Researcher: The target is a SKP1-like protein, with this sequence: MSISLRTADGVVFEATPSLTKNMKTVRTIIEDSDANVSVIPLLNVSSSHINKIVEYQTLSDDDKVKEFSVEDLNNDELKEFLLAVHYLNMESLFEVLTQAVADRIKNKNVVYVRNYFGIENDLTAEEEAAIRFKNSWTFDGAEVEPEEE

The starting minibinder is: SVPSQEDIKQFEELKAYALGVLLRFKKEFLEAEDSDESAIEIFAFLKMMKDLAKENGLEKQFKKFAKDFVNDMFGKKGLKDSSLYKKIMKELSQ

Computed backbone of the complex, before any changes:
Amino acid sequence: MSISLRTADGVVFEATPSLTKNMKTVRTIIEDSDANVSVIPLLNVSSSHINKIVEYQTLSDDDKVKEFSVEDLNNDELKEFLLAVHYLNMESLFEVLTQAVADRIKNKNVVYVRNYFGIENDLTAEEEAAIRFKNSWTFDGAEVEPEEE
Amino acid sequence: SVPSQEDIKQFEELKAYALGVLLRFKKEFLEAEDSDESAIEIFAFLKMMKDLAKENGLEKQFKKFAKDFVNDMFGKKGLKDSSLYKKIMKELSQ
């Protein structure tokens, strides 16, 4: 009897040992399932994520992990892939992807980073001051830098 | 190492930049019912800031600041036993 993974977009993959070896979330379900589990639904993982995972694992198995790239993913796609890898608890790929996001935002101004993550700076001066006071033991406070493009 | 006047200025600029982003992340993290997306974004941002701090000789100072920020934020939500907290703290301890 085989176990299958069903992605959020409805694609079914056989849960082979080679596919699932680094998916600790899936391994835990398989190992804890003495019951009749035949399909593991992956609510936050798409088939495109599985295909990218297979690409990574193939390169890693061949000692070619340096050739793995996510340059074909836009920022939203990379974020969704990182979330999927987190939900699967894949430690090595998680590290690779967090570094990739870090590299994309490196040396960018605050406006760019806020737009990358879809965030706004709407804290009051009082809220900022409270946080700075709590962290002031190392150095005296600083002001938030002006925005740049 | 012992900070010079220029090192203090550089770190305060780095910290101000980080706070301009982290304060919004903290608000979203504390308000969210499922904090994982915000926590992952915080992780990636802190990883970038650590790399930047390292390039400027400020890694030790930044890591201390970042650990305190993360402990406060995750502590307020009772999530210091979560997988993402552990991953963030491992990154900041390396």

Modeller: All structures and binding effects here are computed, not measured.

Researcher: Does binding survive Lys47Gln in the binder intact?

Modeller: No, it is predicted to weaken, so the starting sequence remains the working design. Lys47, on helix 2, forms a salt bridge with the target's Glu95 and lies against Thr98, Gln99 and Ala102. The mutant cannot be placed reliably, but losing the positive charge is a plausible cause.

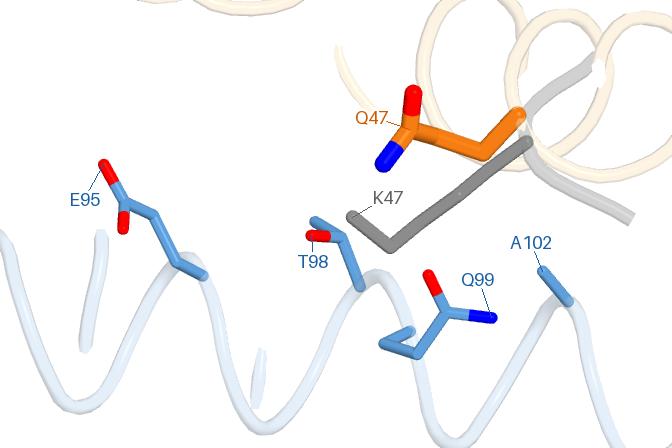
Lys47Gln, with the old side chain in gray, the new one in orange, and target residues Glu95, Thr98, Gln99 and Ala102 in blue. Dashes in these pictures mark polar contacts in a single prediction; the text goes by what most predictions agree on, which may be fewer bonds.

Researcher: In which direction does Phe25Leu push binding?

Modeller: Upward, in the prediction, and this becomes the working design. Either side chain on helix 1 meets the target's Phe117 and Ile119, so the smaller leucine may simply fit that hydrophobic patch better. The gain comes even though binder residues Arg24 and Lys27 lose their salt bridges to target Asp122.

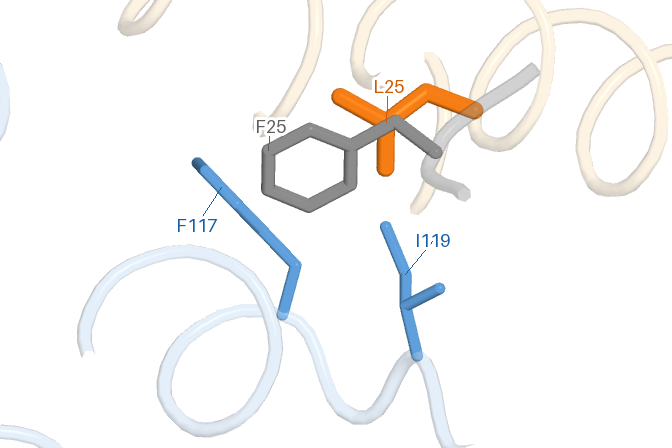
Phe25Leu beside target residues Phe117 and Ile119.

Researcher: True or false: Glu41Tyr + Leu58Trp would cost the binder some binding.

Modeller: False; predicted binding rises greatly, and both replacements are carried forward. On helix 2, Tyr41 gives up glutamate's salt bridge to target Lys79 and rests against that lysine and Phe117. A ring may suit the lysine's hydrocarbon stem and the neighbouring aromatic surface. Trp58, on helix 3, only grazes target Val144, where leucine had no lasting contact. Tyr41 looks the likelier contributor, though this mutant cannot separate them.

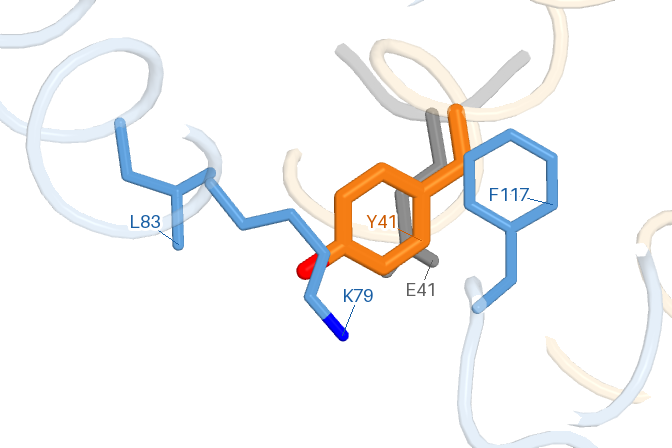
Glu41Tyr with target residues Lys79, Leu83 and Phe117.

Researcher: Describe how Leu25Phe + Ala44Glu binds compared with the working design.

Modeller: It is predicted to bind far more weakly, with no dependable placement on the target. Phe25 restores the less favored residue beside target Phe117 and Ile119. Ala44, on helix 2, sits against target Val101, where glutamate would presumably force bulk and charge into a tight, nonpolar spot. Both replacements may contribute.

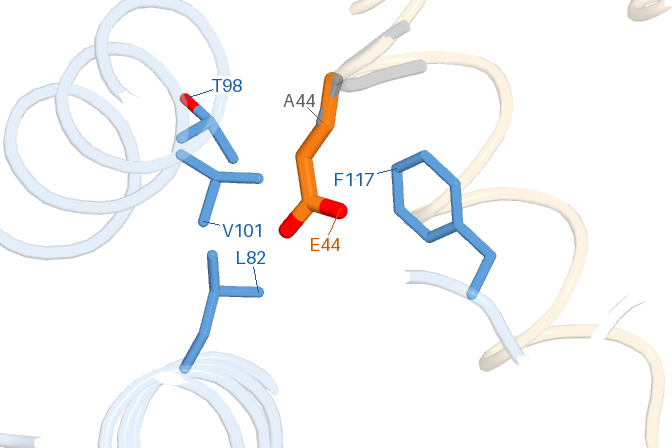
Ala44Glu among target residues Leu82, Thr98, Val101 and Phe117.

Researcher: Does binding come through Lys15Ala + Asp68Leu + Lys87Ile intact?

Modeller: No, modelled binding weakens. The binder's Lys15 lies against target Phe139, whereas alanine merely brushes Thr138. Position 68 has no stable contact either way, and Ile87, on helix 4, meets target Phe94 as lysine did. The binder also shifts, so the loss cannot be assigned to any one replacement.

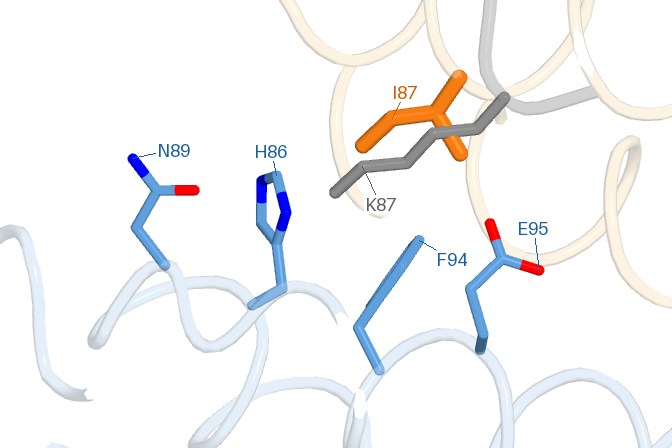
Lys87Ile with target residues His86, Asn89, Phe94 and Glu95.

Researcher: Which way does Tyr41Thr move binding?

Modeller: Sharply downward, by the prediction. Threonine still touches the target's Phe117 but no longer reaches Lys79. The binder shifts, and its Tyr17 and Gly20 lose their hydrogen bonds to target Lys108 and Arg114, although Tyr17 finds a new one to the Arg114 backbone. With Trp58 still present, this shows that Tyr41 itself matters, probably because its ring spans a gap that threonine cannot.

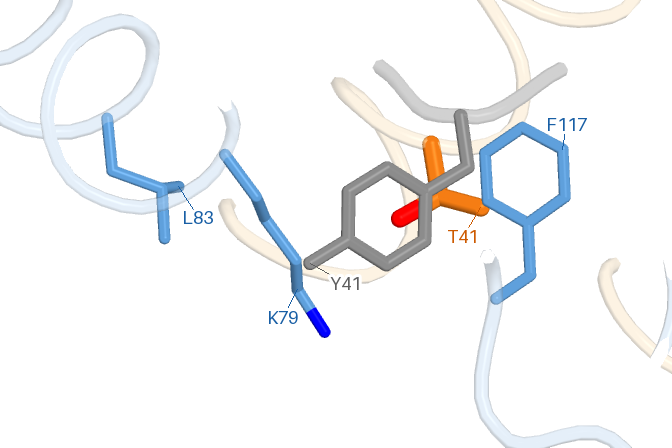
Tyr41Thr with target residues Lys79, Leu83 and Phe117.

Researcher: True or false: Gln5Tyr + Val21Tyr + Tyr41Trp would cost some binding.

Modeller: True, a loss is predicted. Tyr5 drops a faint contact with target Glu147. Tyr21 keeps valine's contact with target Val113 and hydrogen-bonds to the Val110 backbone, while Trp41 adds target Leu82 and Leu83 to tyrosine's partners. Yet the binder moves, parting its Phe11 from target Phe139 and its Gly20 from target Arg114. The extra bulk may disturb the overall fit, though no replacement is isolated.

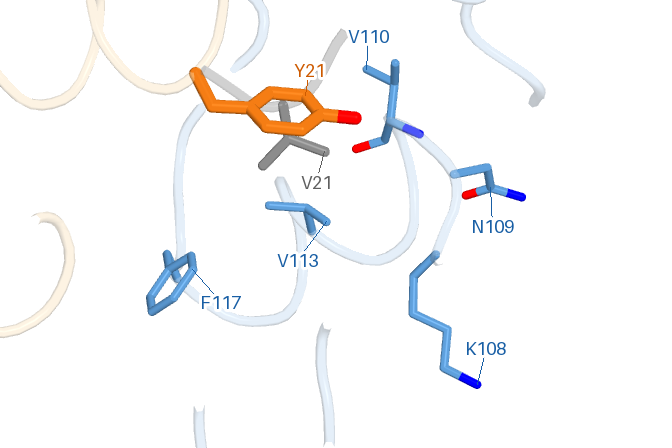
Val21Tyr near target residues Lys108, Asn109, Val110, Val113 and Phe117.

Researcher: How does the Glu28Tyr mutant bind compared with the working design?

Modeller: More weakly, according to the prediction. Glu28, on helix 1, only skims the target's Ile119; tyrosine settles against it and hydrogen-bonds to the Glu120 backbone. The binder's Arg24 loses its packing against that same Glu120, but the contacts do not clearly explain the decline.

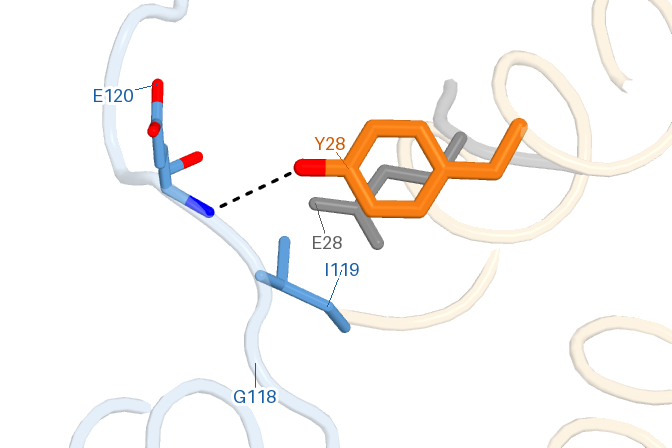
Glu28Tyr beside target residues Gly118, Ile119 and Glu120.

Researcher: Does binding survive Arg24Ile intact?

Modeller: Yes, predicted binding is about the same, and the working design keeps arginine. Arg24 lies along the target loop at Ile119, Glu120 and Asp122, with a hydrogen bond to the Glu120 backbone. Isoleucine loses that bond but touches target Arg114, Ile119, Glu120, Asn121 and Leu123. Packing may compensate, or the bond may be worth little.

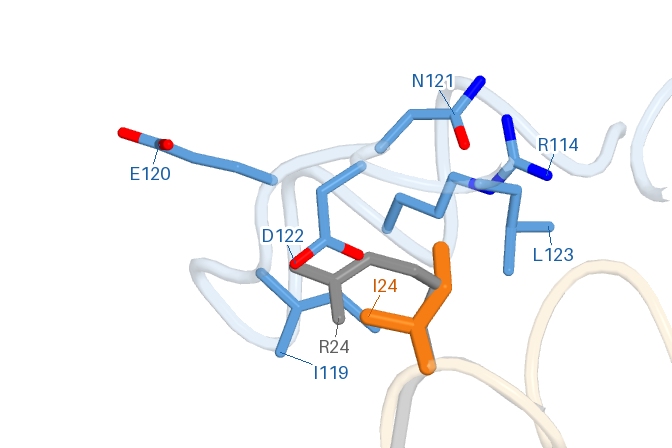
Arg24Ile, with the old binder overlaid on the new pose, near target Arg114 and Ile119 through Leu123.

Researcher: In which direction does Ile40Gln push binding?

Modeller: Steeply downward, as modelled. Ile40, on helix 2, nestles among the target's Leu82, His86 and Phe94. The mutant has no trustworthy bound arrangement, but a polar amide would probably shed water in this largely hydrophobic site without finding adequate hydrogen-bond partners.

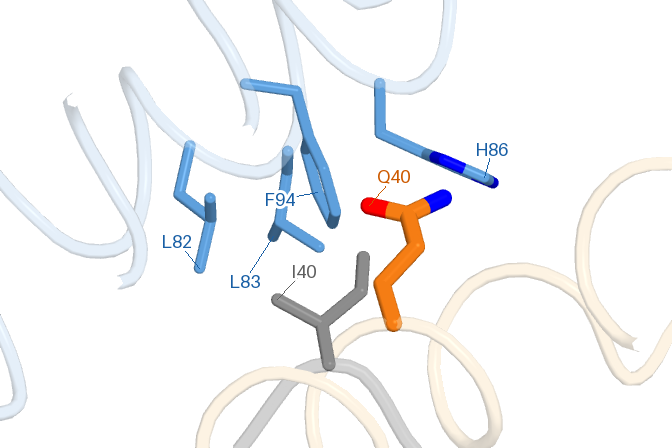
Ile40Gln among target residues Leu82, Leu83, His86 and Phe94.

Researcher: True or false: Leu23Ala would cost the binder some binding.

Modeller: False; binding is predicted to hold about level, and the working design is unchanged. Leu23, on helix 1, touches target Leu123, Glu128 and Ile131, while alanine has no consistent partner. Those contacts apparently add little.

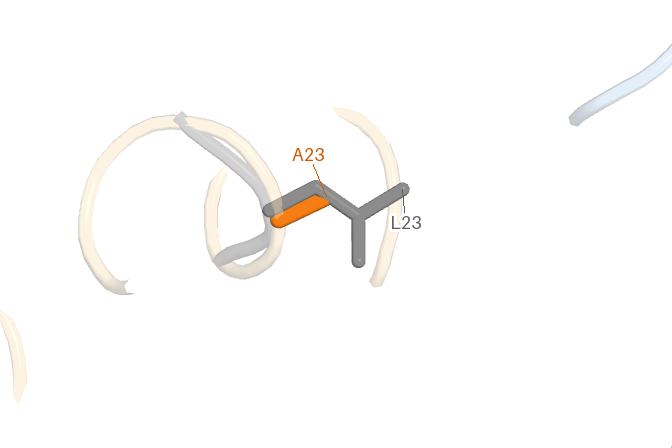
Leu23Ala, with the old binder overlaid on the new pose and no target residue near enough to draw.

Researcher: Describe how Gln5Arg + Tyr41Asn + Lys47Glu compares with the working design.

Modeller: It is expected to bind much more weakly. Arg5 loses a marginal contact with target Glu147, and Asn41 keeps target Phe117 but lets go of Lys79. Glu47 still hydrogen-bonds to target Thr98, but the salt bridge to Glu95 is gone. The earlier single replacements at binder positions 41 and 47 make both suspects, though their shares are unknown.

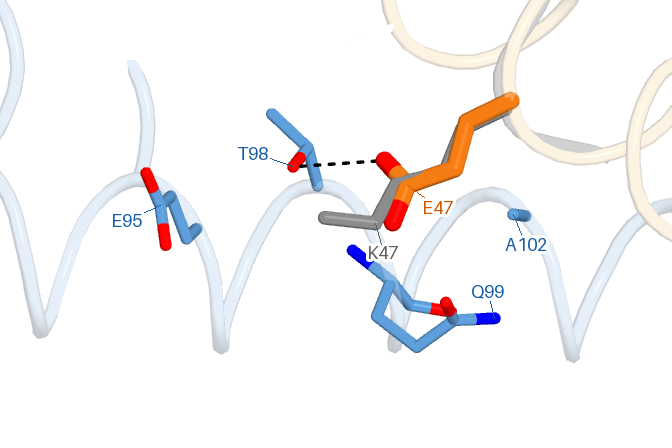
Lys47Glu with target residues Glu95, Thr98, Gln99 and Ala102.

Researcher: Is binding left intact by Pro3Leu + Lys60Glu?

Modeller: Yes, computed binding hardly changes, and neither is adopted. In the binder's opening loop, Pro3 just brushes target Val144, whereas leucine lies against Phe139 and Ala142. On helix 3, Glu60 forfeits lysine's salt bridge to target Glu143. The effects could cancel, or both could be small.

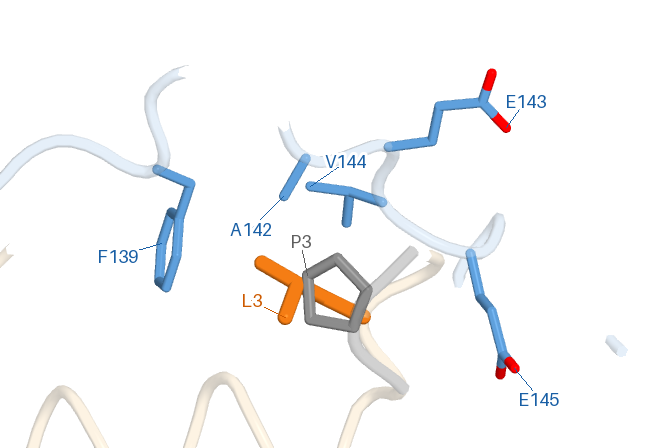
Pro3Leu near target Phe139 and Ala142 through Glu145.

Researcher: Where does Ala16Thr + Phe43Arg take binding?

Modeller: Far downward in the prediction, leaving the mutant's placement uncertain. Ala16 scarcely reaches target Arg132, while Phe43, on helix 2, presses against target Phe94 and Thr98. Exchanging that ring for a charged group seems the likelier problem, but Thr16 cannot be cleared.

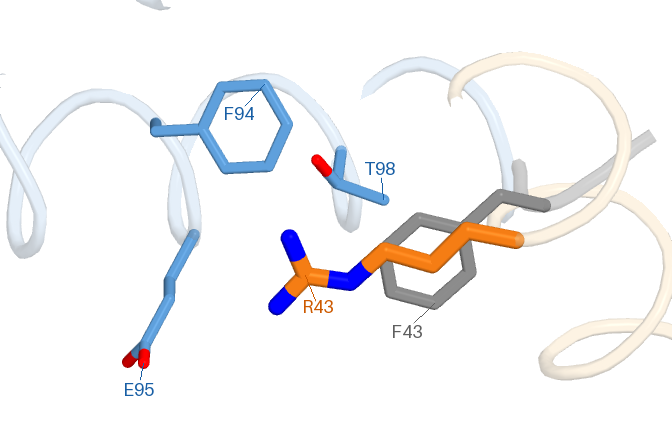
Phe43Arg beside target residues Phe94, Glu95 and Thr98.

Researcher: True or false: Lys60His would cost some binding.

Modeller: False; predicted binding is retained, with no gain to carry forward. Histidine loses the salt bridge to target Glu143 and finds no steady substitute. That charge pair therefore seems dispensable, which also fits the mutant containing Lys60Glu.

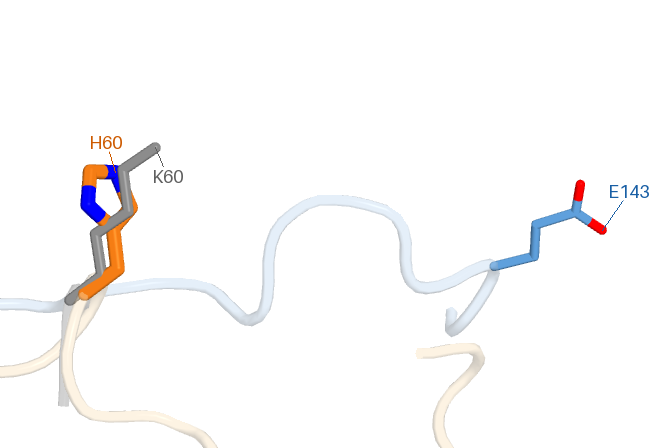
Lys60His with target residue Glu143.

Researcher: How does Leu23Glu + Arg24Gly + Asp51Glu bind relative to the working design?

Modeller: It is predicted to bind more tightly, and becomes the working design. Glu23 abandons leucine's contacts, and Gly24 loses arginine's hydrogen bond, only grazing target Arg114 and Ile119. On helix 2, Asp51 hardly reached target Gln99 and Lys106; the longer glutamate hydrogen-bonds to the former and forms a salt bridge with the latter, despite target Asp103 nearby. The binder also shifts, bringing its Leu14 onto target Trp137 and taking its Phe11 off target Phe139. Glutamate's reach is an appealing explanation, but the gain belongs to the combination.

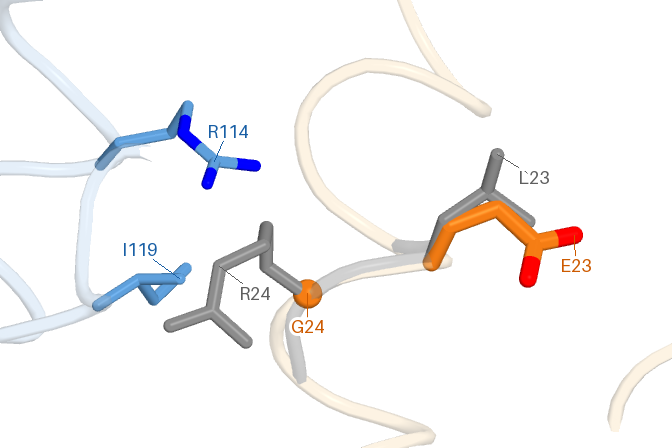
Arg24Gly and Leu23Glu, with the old binder overlaid on the new pose, near target Arg114 and Ile119.

Researcher: Does binding survive Leu14Tyr intact?

Modeller: Yes, it is modelled as about equal, so leucine stays. Both side chains on helix 1 lean against the target's Trp137, suggesting that a ring offers nothing there beyond what leucine's hydrophobic surface provides.

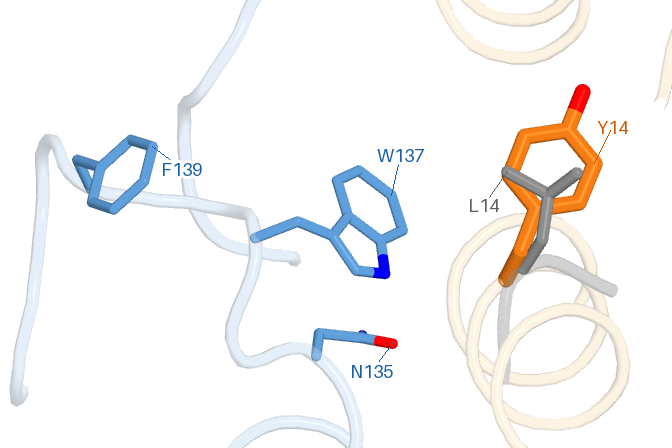
Leu14Tyr with target residues Asn135, Trp137 and Phe139.

Researcher: In which direction does Ser4Gln push binding?

Modeller: Nowhere; predicted binding stays roughly put, and serine is kept. Neither residue in this binder loop keeps in contact with the target, which probably explains the indifference.

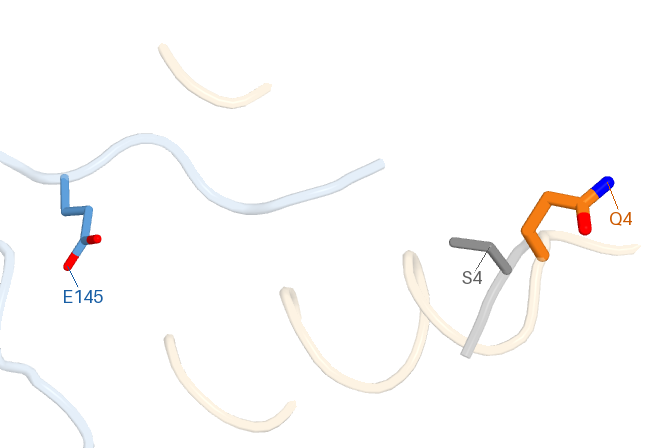
Ser4Gln with target residue Glu145.

Researcher: Which design comes out best overall?

Modeller: The one carrying Leu23Glu + Arg24Gly + Phe25Leu + Glu41Tyr + Asp51Glu + Leu58Trp, predicted to bind far better than the start and with a confidently modelled interface: SVPSQEDIKQFEELKAYALGVLEGLKKEFLEAEDSDESAIYIFAFLKMMKELAKENGWEKQFKKFAKDFVNDMFGKKGLKDSSLYKKIMKELSQ

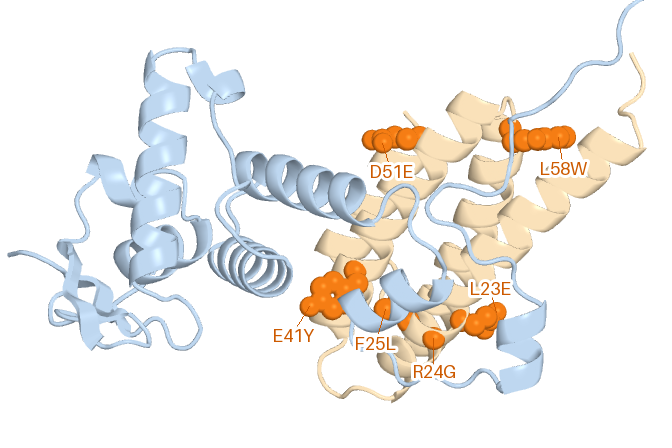
The whole final complex, with the target pale blue, the binder pale orange, and side chains that differ from the start as orange spheres.

Researcher: What does this target want from a binder?

Modeller: The predictions favor a hydrophobic face on binder helix 2. That means Ile40 against target Leu82, His86 and Phe94, and Tyr41 spanning target Lys79 and Phe117. Combined replacements also suggest keeping an aromatic Phe43 by target Phe94 and a small Ala44 by target Val101. The binder's Phe45 and Met48 extend this face around target Ile105, though neither is varied here.

Alongside it, they favor long, complementary charged side chains: Lys47 for target Glu95 and, less certainly, Glu51 for target Lys106. On helix 1, leucine is preferred to phenylalanine at position 25, while either leucine or tyrosine at 14 serves against target Trp137. Binder positions 4, 23, 24 and 60 tolerate change.

They disfavor polar or charged replacements in the hydrophobic face, short side chains at 41, and removing the positive charge at 47. Extra bulk also calls for caution: tyrosine at 28, and the mutant with larger rings at 21 and 41, both add local contacts yet lower predicted binding.